# Editing a minibinder against a Flavobacteriales sorting-domain protein

The target is a secretion system C-terminal sorting domain-containing protein from a Flavobacteriales bacterium, and the binder is an 80-residue miniprotein.

Target sequence: MKNFTLILCSLLFSSVAFGQLNITVSFCDESPSAVRMTGPWWGWDPNGGPVAADNGDGSWTFTFDPVPTDRMEYKVVADGVFEDLTNEPCIENQGGYFNRFWETTDPLSNDITFGQCAACATTGTETDLLSGLSIYPNPATDVLMISNDNTVDRVQMVNIFGSVVLDQNLQGTSGKLDISALSPGIYFVTVMSSNQQAVRKITVK

Starting binder: MELEEALEKFKEFLEELEEEKDVVIRLDVEDEKGGPDYYVLRIFYKDRGKPKYKELQFWMPKENLERMFDMVKRQLRRKV

Here is the predicted structure of the unmutated complex.
């Protein structure tokens, strides 16, 4: 009698990665309407790679399900503009190329910042109203220029004794302050937009 | 908006940035390197009085130039 033995090779599904890879991108000063990535897997096509989901808080998340089985080289693309990572301290120079890598040994939840390694410079405020604020020149002599992405309502300058020496309604995204009457010294410039404000230290020569 | 007009505004921004950061900035716009759809902006900067430039490269779409240059300005302001 011949016993036919059916050996059902139970496939061990060893090394199957479960879960998902999430890469969350924050933007310091940009307000993109679309966020993608690209890399070698997508032929470096800026429109060929994954689309990030808008989290509604200024961050965007890429999700990979299943988790990739090889290292992923990539760059973030915001409204078609590539991030520049040249000489960023967390980015390895590979023959003059500066691209991000996710390694298969890396965490499955990753936070990055568009165009840089460092997190956005904030002091517990996430004020988008004044994120584009520029005050120049510094040092200044006769004129101080103010530029911002959003309307600036008011600008106030105080001296080191706390006395207000200039107080001007701007109601615009740019303005010019005549500081020619101010003595040389250190001043603090408060810029106000709606219920938000920023303070800058300016040297008048 | 044509390249010339958008580029003029961007060069004004670079002059403002030079004063704000006390640096020297040079711009080279490459039309062909990025193919039909992209400009490559090569931006060189250094501290005044220093001999060596650092180079940045921005790959920017050829369409919607005012917004595309605005996106580059925001990155550049953090890097210079």
């Amino acid at each position: 009698m011949k016993n036919f033995t059916l050996i059902l090779c139970s496939l061990l599904f060893s090394s199957v990665a479960f879960g998902q890879l999430n890469i969350t991108v924050s933007f310091c000063d940009e307000s993109p309407s679309a966020v993608r990535m690209t890399g070698p897997w997508w032929g470096w096509d800026p429109n060929g790679g994954p689309v990030a989901a808008d989290n509604g808080d200024g961050s965007w998340t890429f999700t990979f399900d299943p988790v990739p089985t090889d290292r992923m080289e990539y760059k973030v693309v915001a409204d078609g503009v590539f991030e520049d990572l040249t000489n960023e301290p967390c980015i390895e120079n590979q023959g003059g190329y500066f691209n991000r890598f996710w390694e298969t040994t890396d965490p499955l939840s990753n936070d990055i910042t568009f165009g840089q390694c460092a997190a956005c410079a904030t002091t517990g405020t996430e004020t988008d109203l004044l994120s584009g604020l520029s005050i120049y020149p510094n040092p200044a002599t006769d004129v101080l220029m103010i530029s911002n992405d959003n309307t600036v309502d008011r600008v106030q300058m105080v001296n080191i004794f706390g006395s207000v020496v200039l107080d001007q309604n701007l109601q615009g995204t740019s303005g010019k302050l005549d500081i020619s009457a101010l003595s040389p010294g250190i001043y603090f410039v408060t810029v106000m937009s709606s219920n938000q404000q920023a303070v800058r230290k300016i040297t008048v020569k | 908006m044509e390249l010339e007009e958008a580029l003029e505004k961007f060069k004004e921004f670079l002059e403002e940035l030079e004063e704000e950061k006390d640096v020297v900035i040079r711009l080279d716009v490459e039309d062909e390197k990025g193919g039909p759809d992209y400009y490559v902006l090569r931006i060189f900067y250094k501290d005044r009085g220093k001999p060596k430039y650092k180079e940045l490269q921005f790959w920017m779409p050829k369409e919607n130039l005012e917004r595309m240059f605005d996106m580059v300005k925001r990155q550049l302001r953090r890097k210079v």

The site is mostly loops. Target residues Cys28 to Pro32 and Asp79 to Glu88 supply acidic side chains, with hydrophobic surface at Val81, Phe82 and nearby Pro46. The binder meets them mainly through its second and third strands and second helix.

Every structure and binding outcome here is computed, and none is measured. Each mutant is compared with the working design, the best one so far.

## G35I

Problem: Is predicted binding stronger or weaker with G35I?

Solution: Stronger. The binder's loop residue Gly35 has no lasting target contact, whereas Ile35 rests against target Pro46 and Phe82. Its branched hydrocarbon probably helps by covering that hydrophobic patch. This mutant becomes the working design.

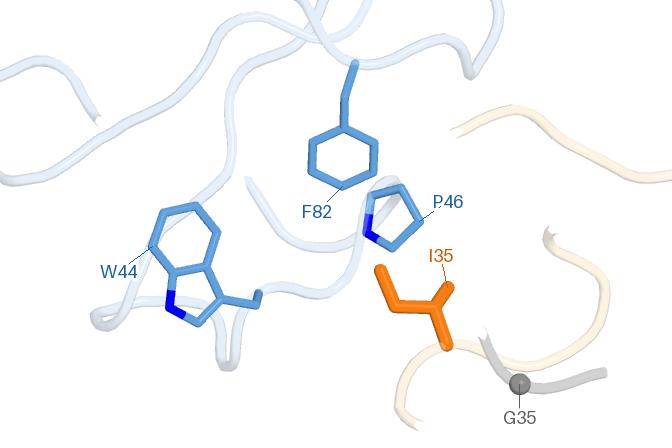
G35I near target Trp44, Pro46 and Phe82, with the old residue gray, the new one orange and target residues blue. In every panel, a dashed line is a polar contact in that particular model; a bond that most other predictions lack is treated as absent in the text.

## Q57R and W59Q

Problem: Do Q57R and W59Q help or harm predicted binding?

Solution: They help. On the binder's third strand, Gln59 keeps the tryptophan's packing and backbone hydrogen bond with target Phe82, so a large ring seems unnecessary. Arg57 loses the glutamine's backbone hydrogen bond to target Asp84 and only grazes Asp84 and Thr86. Binder Gln75 gains contact with target Glu83.

Extra positive charge may suit this acidic loop, but the contacts don't clearly explain the gain. Both edits carry forward.

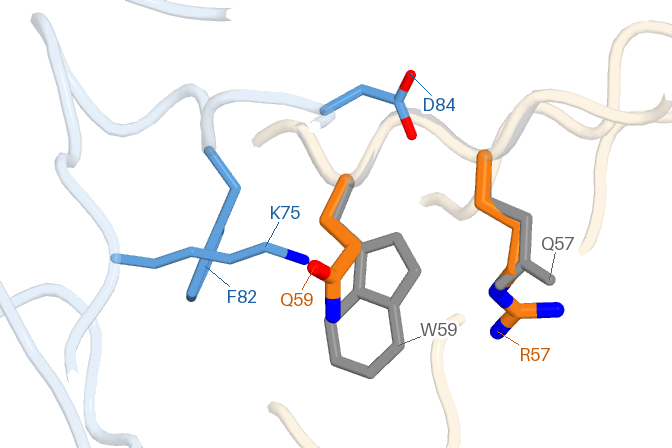
Q57R and W59Q near target Lys75, Phe82 and Asp84.

## M68Q

Problem: Does M68Q improve or worsen modelled binding?

Solution: It worsens it. Met68, on the binder's second helix, lies against target Val81. Gln68 keeps that contact and adds a hydrogen bond to the target's Asp79 backbone, while binder Gln75 loses target Glu83. The new bond may not repay the cost of burying a polar amide beside valine. Met68 stays.

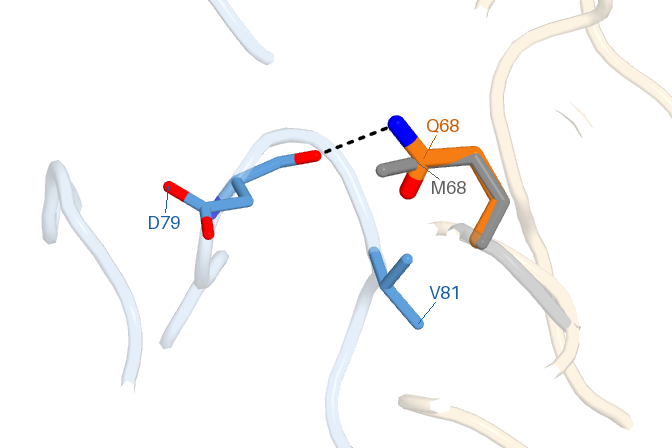
M68Q beside target Asp79 and Val81.

## E16K, D37N, L56R and M71I

Problem: Do E16K, D37N, L56R and M71I give the target a stronger predicted partner?

Solution: Yes, a stronger one. On the binder's third strand, Arg56 keeps the leucine's contact with target Asp84, adding a salt bridge to it and a hydrogen bond to the Thr86 backbone. On the second helix, Met71 touches target Glu30, Ala78 and Val81, whereas Ile71 sits against Asp79 and Val81.

Binder positions 16 and 37 make no lasting contact before or after, though both shed negative charge. Elsewhere, binder Glu19 reaches target Pro137 and Asn138, and binder Met60 meets target Val81. Binder Gln75 loses its links to target Phe82 and Glu83.

The arginine's charge pairing is a plausible contributor, but no edit is isolated. All four enter the working design.

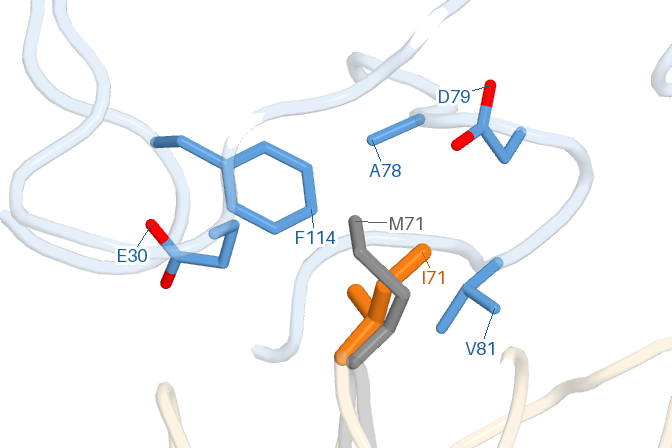
M71I among target Glu30, Ala78, Asp79, Val81 and Phe114.

## K11R and D47P

Problem: Is predicted binding stronger or weaker with K11R and D47P?

Solution: Neither; about equal. Binder positions 11, in the first helix, and 47, in the second strand, stay off the interface with either side chain. Neither edit is kept.

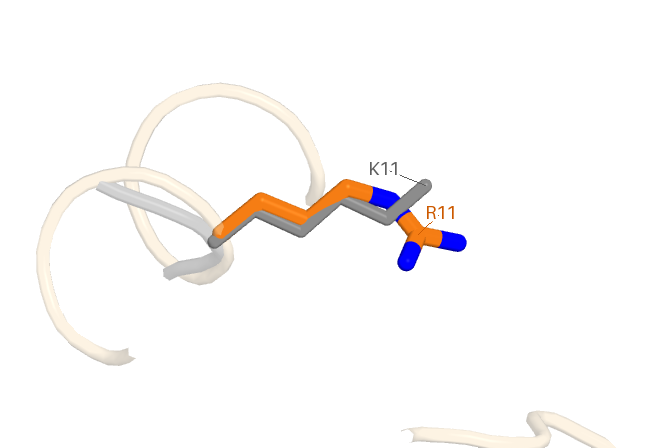
K11R, with no target residue close enough to draw.

## D22G, M60I, R74K and Q75T

Problem: Do D22G, M60I, R74K and Q75T help or harm predicted binding?

Solution: They harm it. On the binder's second helix, Lys74 stays against target Asp29 and Glu30 but lacks the arginine's salt bridge and backbone hydrogen bond with Asp29. Thr75 bonds to target Glu30, giving up the glutamine's hold on Phe114 and the Asp84 backbone.

Binder Gly22 loses the aspartate's faint contact with target Asn138 and Pro139, while Ile60, like methionine, touches target Val81. The lost polar links may matter, but blame cannot be assigned. The working design stands.

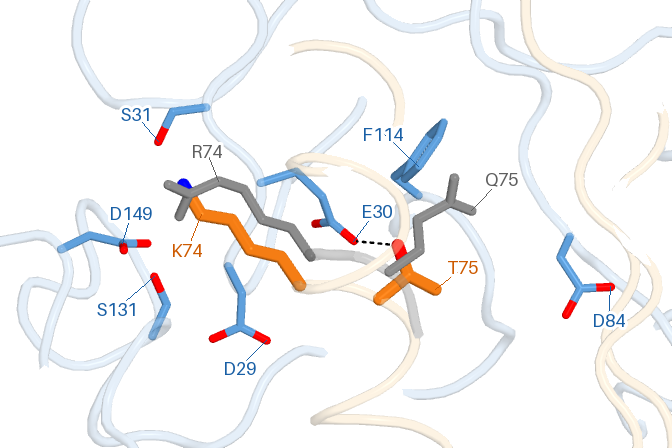
R74K and Q75T near target Asp29, Glu30, Asp84 and Phe114.

## R74K

Problem: Does R74K alone improve or worsen modelled binding?

Solution: Neither; it looks neutral. Binder Lys74 again loses the bonds to target Asp29 while retaining positive charge and packing against Asp29 and Glu30. Those bonds therefore seem dispensable, and the previous decline probably involves the other edits or their combination. Arg74 stays.

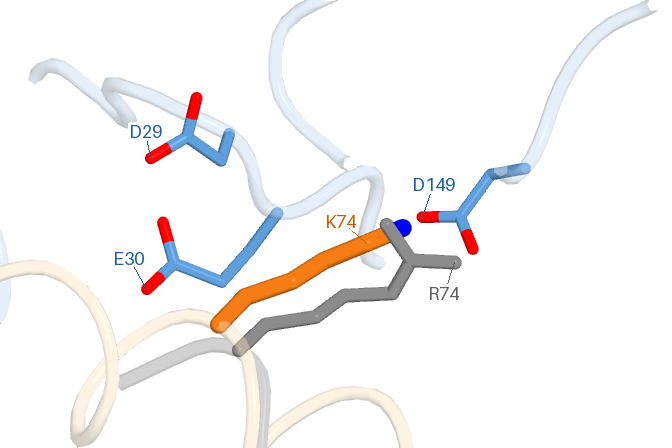
R74K near target Asp29, Glu30 and Asp149.

## M68Q in the updated design

Problem: With binder Ile71 now nearby, does M68Q give the target a stronger predicted partner?

Solution: No, a weaker one. Binder Met68 now lies against both target Asp79 and Val81. Gln68 again touches Val81 and bonds to the Asp79 backbone. Binder Met60 loses target Val81, and binder Arg67 trades hydrogen bonds to the target's Glu30 and Ser31 backbone for one to Ser33. A polar group seems to unsettle this cluster, and the edit is dropped.

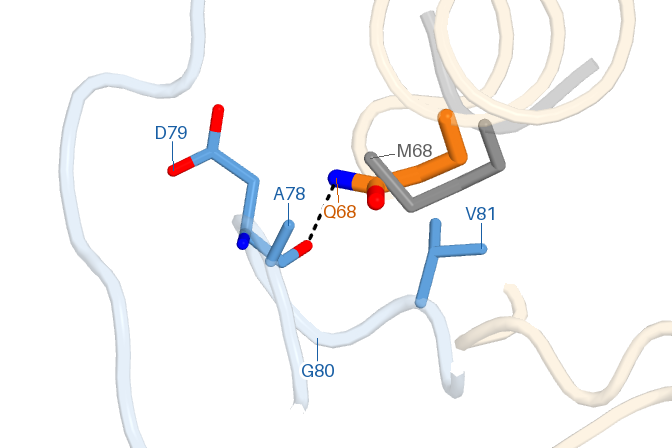
M68Q beside target Ala78, Asp79, Gly80 and Val81.

## E20F, R57L, Q59F and I71R

Problem: Is predicted binding stronger or weaker with E20F, R57L, Q59F and I71R?

Solution: Far weaker. In the working design, binder Glu20 hydrogen-bonds to target Ser134, and Arg57 brushes target Asp84 and Thr86. Binder Gln59 pairs with the target's Phe82 backbone, and Ile71 covers target Asp79 and Val81.

The mutant cannot be placed reliably, so its contacts are unknown. Forcing a long, charged arginine against target Val81 is one possible cause among several. All four edits are discarded.

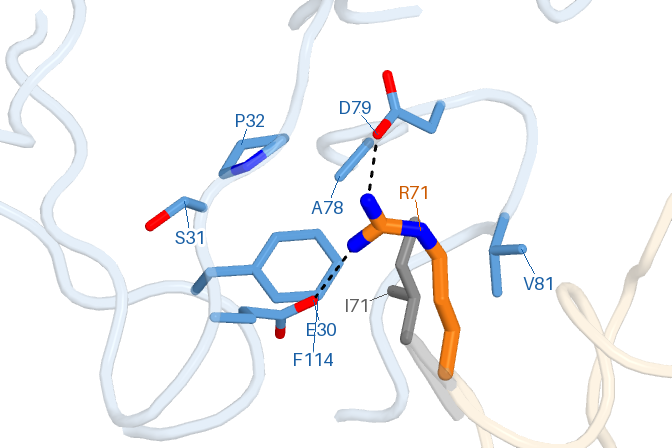
I71R near target Glu30, Pro32, Asp79, Val81 and Phe114.

## R78Q

Problem: Does R78Q help or harm predicted binding?

Solution: It harms it greatly. Arg78, on the binder's second helix, forms salt bridges with target Asp29 and Glu30, rests on Cys28, and hydrogen-bonds to Gln116 and the Phe114 backbone. Gln78 merely skims target Gln116. Shorter and uncharged, it apparently cannot span these loops. Arg78 stays.

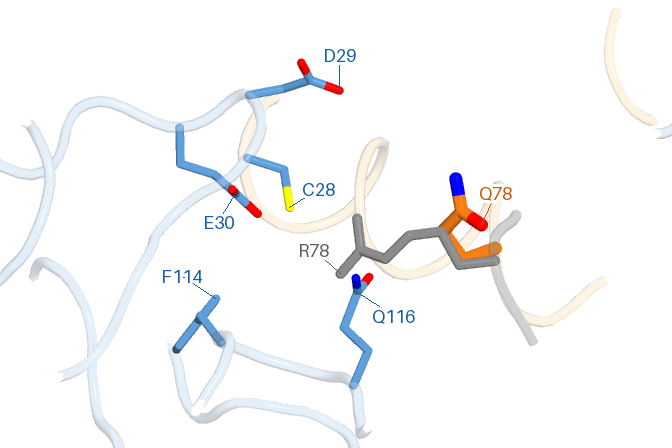
R78Q among target Cys28, Asp29, Glu30, Phe114 and Gln116.

## D47P

Problem: Does D47P alone improve or worsen modelled binding?

Solution: Neither. Binder position 47 remains off the interface. Binder Glu19 loses target Pro137 and Asn138 without evident cost, suggesting that those contacts are peripheral. The edit is not kept.

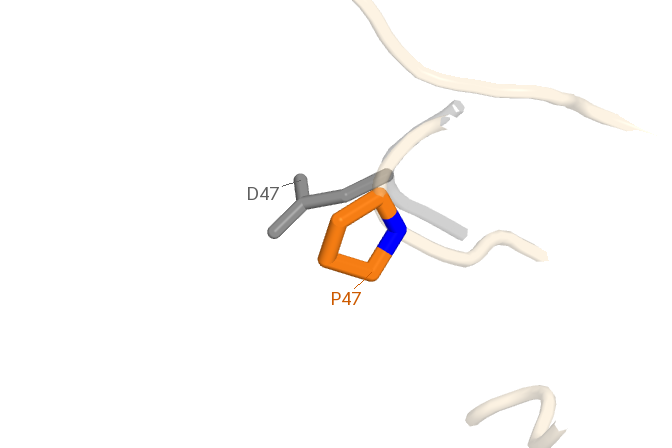
D47P, with no target residue within drawing range.

## E15K and M68Q

Problem: Do E15K and M68Q give the target a stronger predicted partner?

Solution: No, a weaker one. Position 15, in the binder's first helix, has no lasting contact either way. Gln68 again swaps methionine's packing on target Asp79 for a backbone hydrogen bond, and binder Ile71 shifts from Asp79 to target Glu30 and Pro32. M68Q is the likely cause, since it also fares worse alone. Both edits are dropped.

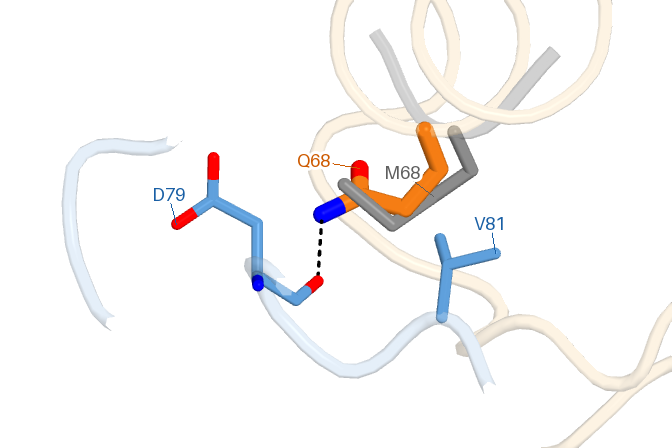
M68Q next to target Asp79 and Val81.

## I35Q

Problem: Is predicted binding stronger or weaker with I35Q?

Solution: Weaker. Binder Gln35 only brushes target Trp44, Asp45 and Pro46, losing isoleucine's packing on Pro46 and Phe82. With glycine and glutamine both trailing isoleucine, this patch appears to want hydrophobic bulk. Ile35 stays.

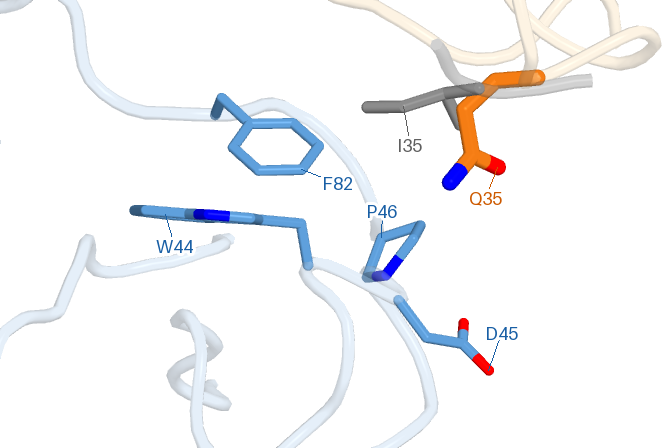
I35Q near target Trp44, Asp45, Pro46 and Phe82.

## G34E

Problem: Does G34E help or harm predicted binding?

Solution: Neither, really. Although next to binder Ile35, loop position 34 makes no lasting target contact as glycine or glutamate. Binder Lys79 loses its salt bridge to target Asp84 without apparent penalty. Gly34 stays.

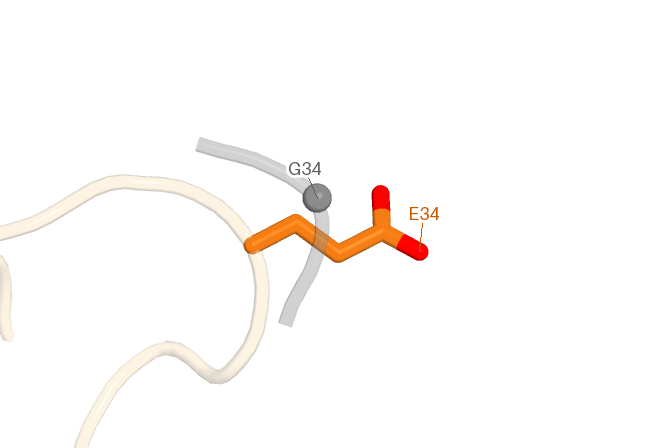
G34E, with no target residue near enough to show.

## R26K

Problem: Does R26K improve or worsen modelled binding?

Solution: Neither; it looks neutral. The swap preserves charge on the binder's first strand, where neither side chain engages the target. The working design is unchanged.

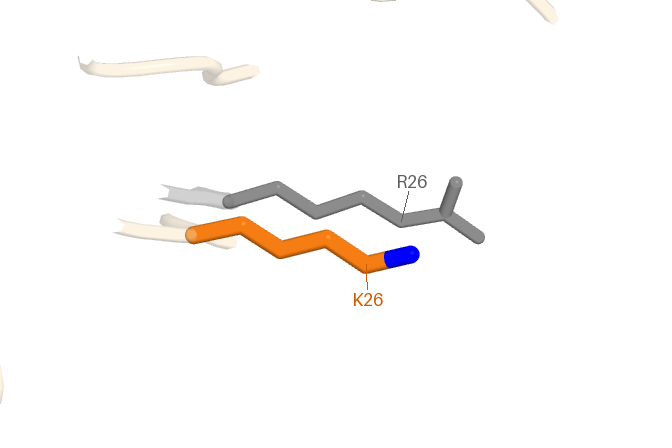
R26K, with no target residue close enough to appear.

## P61S

Problem: Does P61S give the target a stronger predicted partner?

Solution: No, a far weaker one. Pro61, on the binder's third strand, nestles against target Gly80 and Val81. The serine mutant has no dependable pose, so its contacts cannot be read. Proline may supply both a nonpolar surface and a rigid backbone that serine lacks. Pro61 stays.

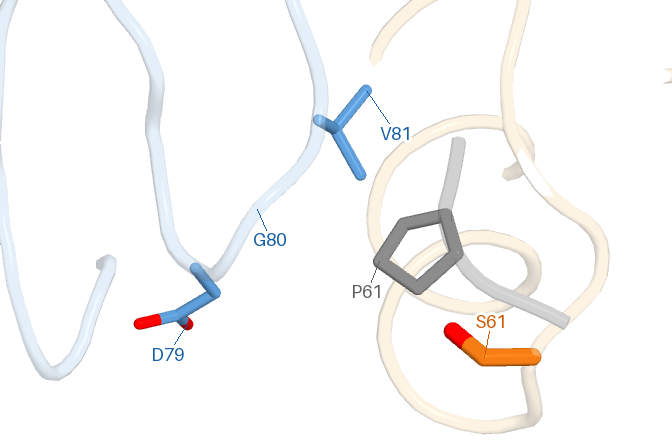
P61S laid onto the working design's pose, beside target Asp79, Gly80 and Val81.

## Y38K

Problem: Is predicted binding stronger or weaker with Y38K?

Solution: Far weaker. Tyr38, on the binder's second strand, lies against target Pro46, Gly80 and Phe82 and hydrogen-bonds to the Gly80 backbone. Lys38 holds none of these. Binder Ile35 and Met60 also lose their target contacts, suggesting that the ring supports the surrounding packing. Tyr38 stays.

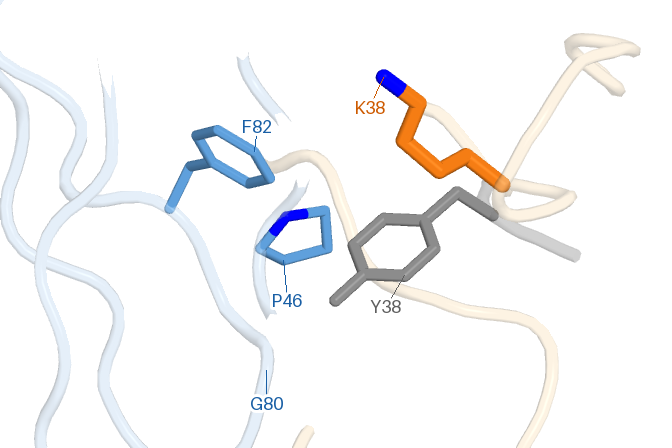
Y38K near target Pro46, Gly80 and Phe82.

## The resulting design

The best design carries E16K, G35I, D37N, L56R, Q57R, W59Q and M71I. Its predicted binding is far better than the starting binder's, and its interface is modelled with confidence.

Final binder: MELEEALEKFKEFLEKLEEEKDVVIRLDVEDEKGIPNYYVLRIFYKDRGKPKYKERRFQMPKENLERMFDIVKRQLRRKV

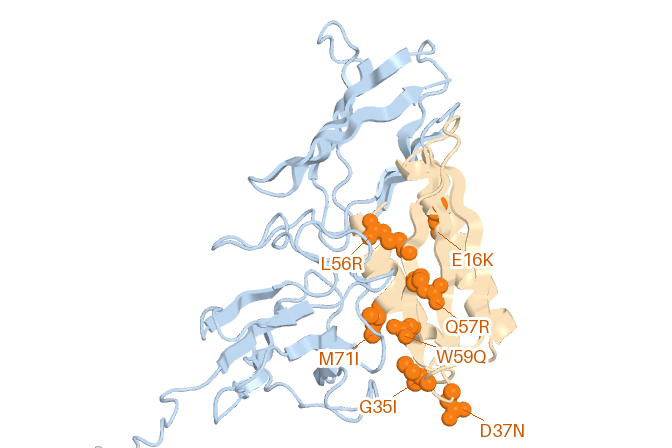
The whole complex, with the target pale blue, the binder pale orange and the changed side chains as orange spheres.

## What this target wants

The predictions favor nonpolar cover over the target's Pro46, Gly80, Val81 and Phe82. On the binder, that means hydrophobic bulk at Ile35, a ring with a hydrogen-bonding hydroxyl at Tyr38, rigid Pro61 and nonpolar Met68. Binder Ile71 and the backbone pairing at position 59 also belong to this surface, though neither is tested alone.

Around it, they favor positive charge facing the target's acidic loops, above all binder Arg78 at target Asp29 and Glu30. Binder Arg56, Arg67 and Lys79 fit that pattern without being isolated, and position 74 accepts lysine or arginine.

The changes to avoid are removing the long, charged side chain at binder position 78 and putting polar replacements at 35, 38, 61 or 68, even when one adds a hydrogen bond. The swaps tried off the interface, at binder positions 11, 26, 34 and 47, make little predicted difference.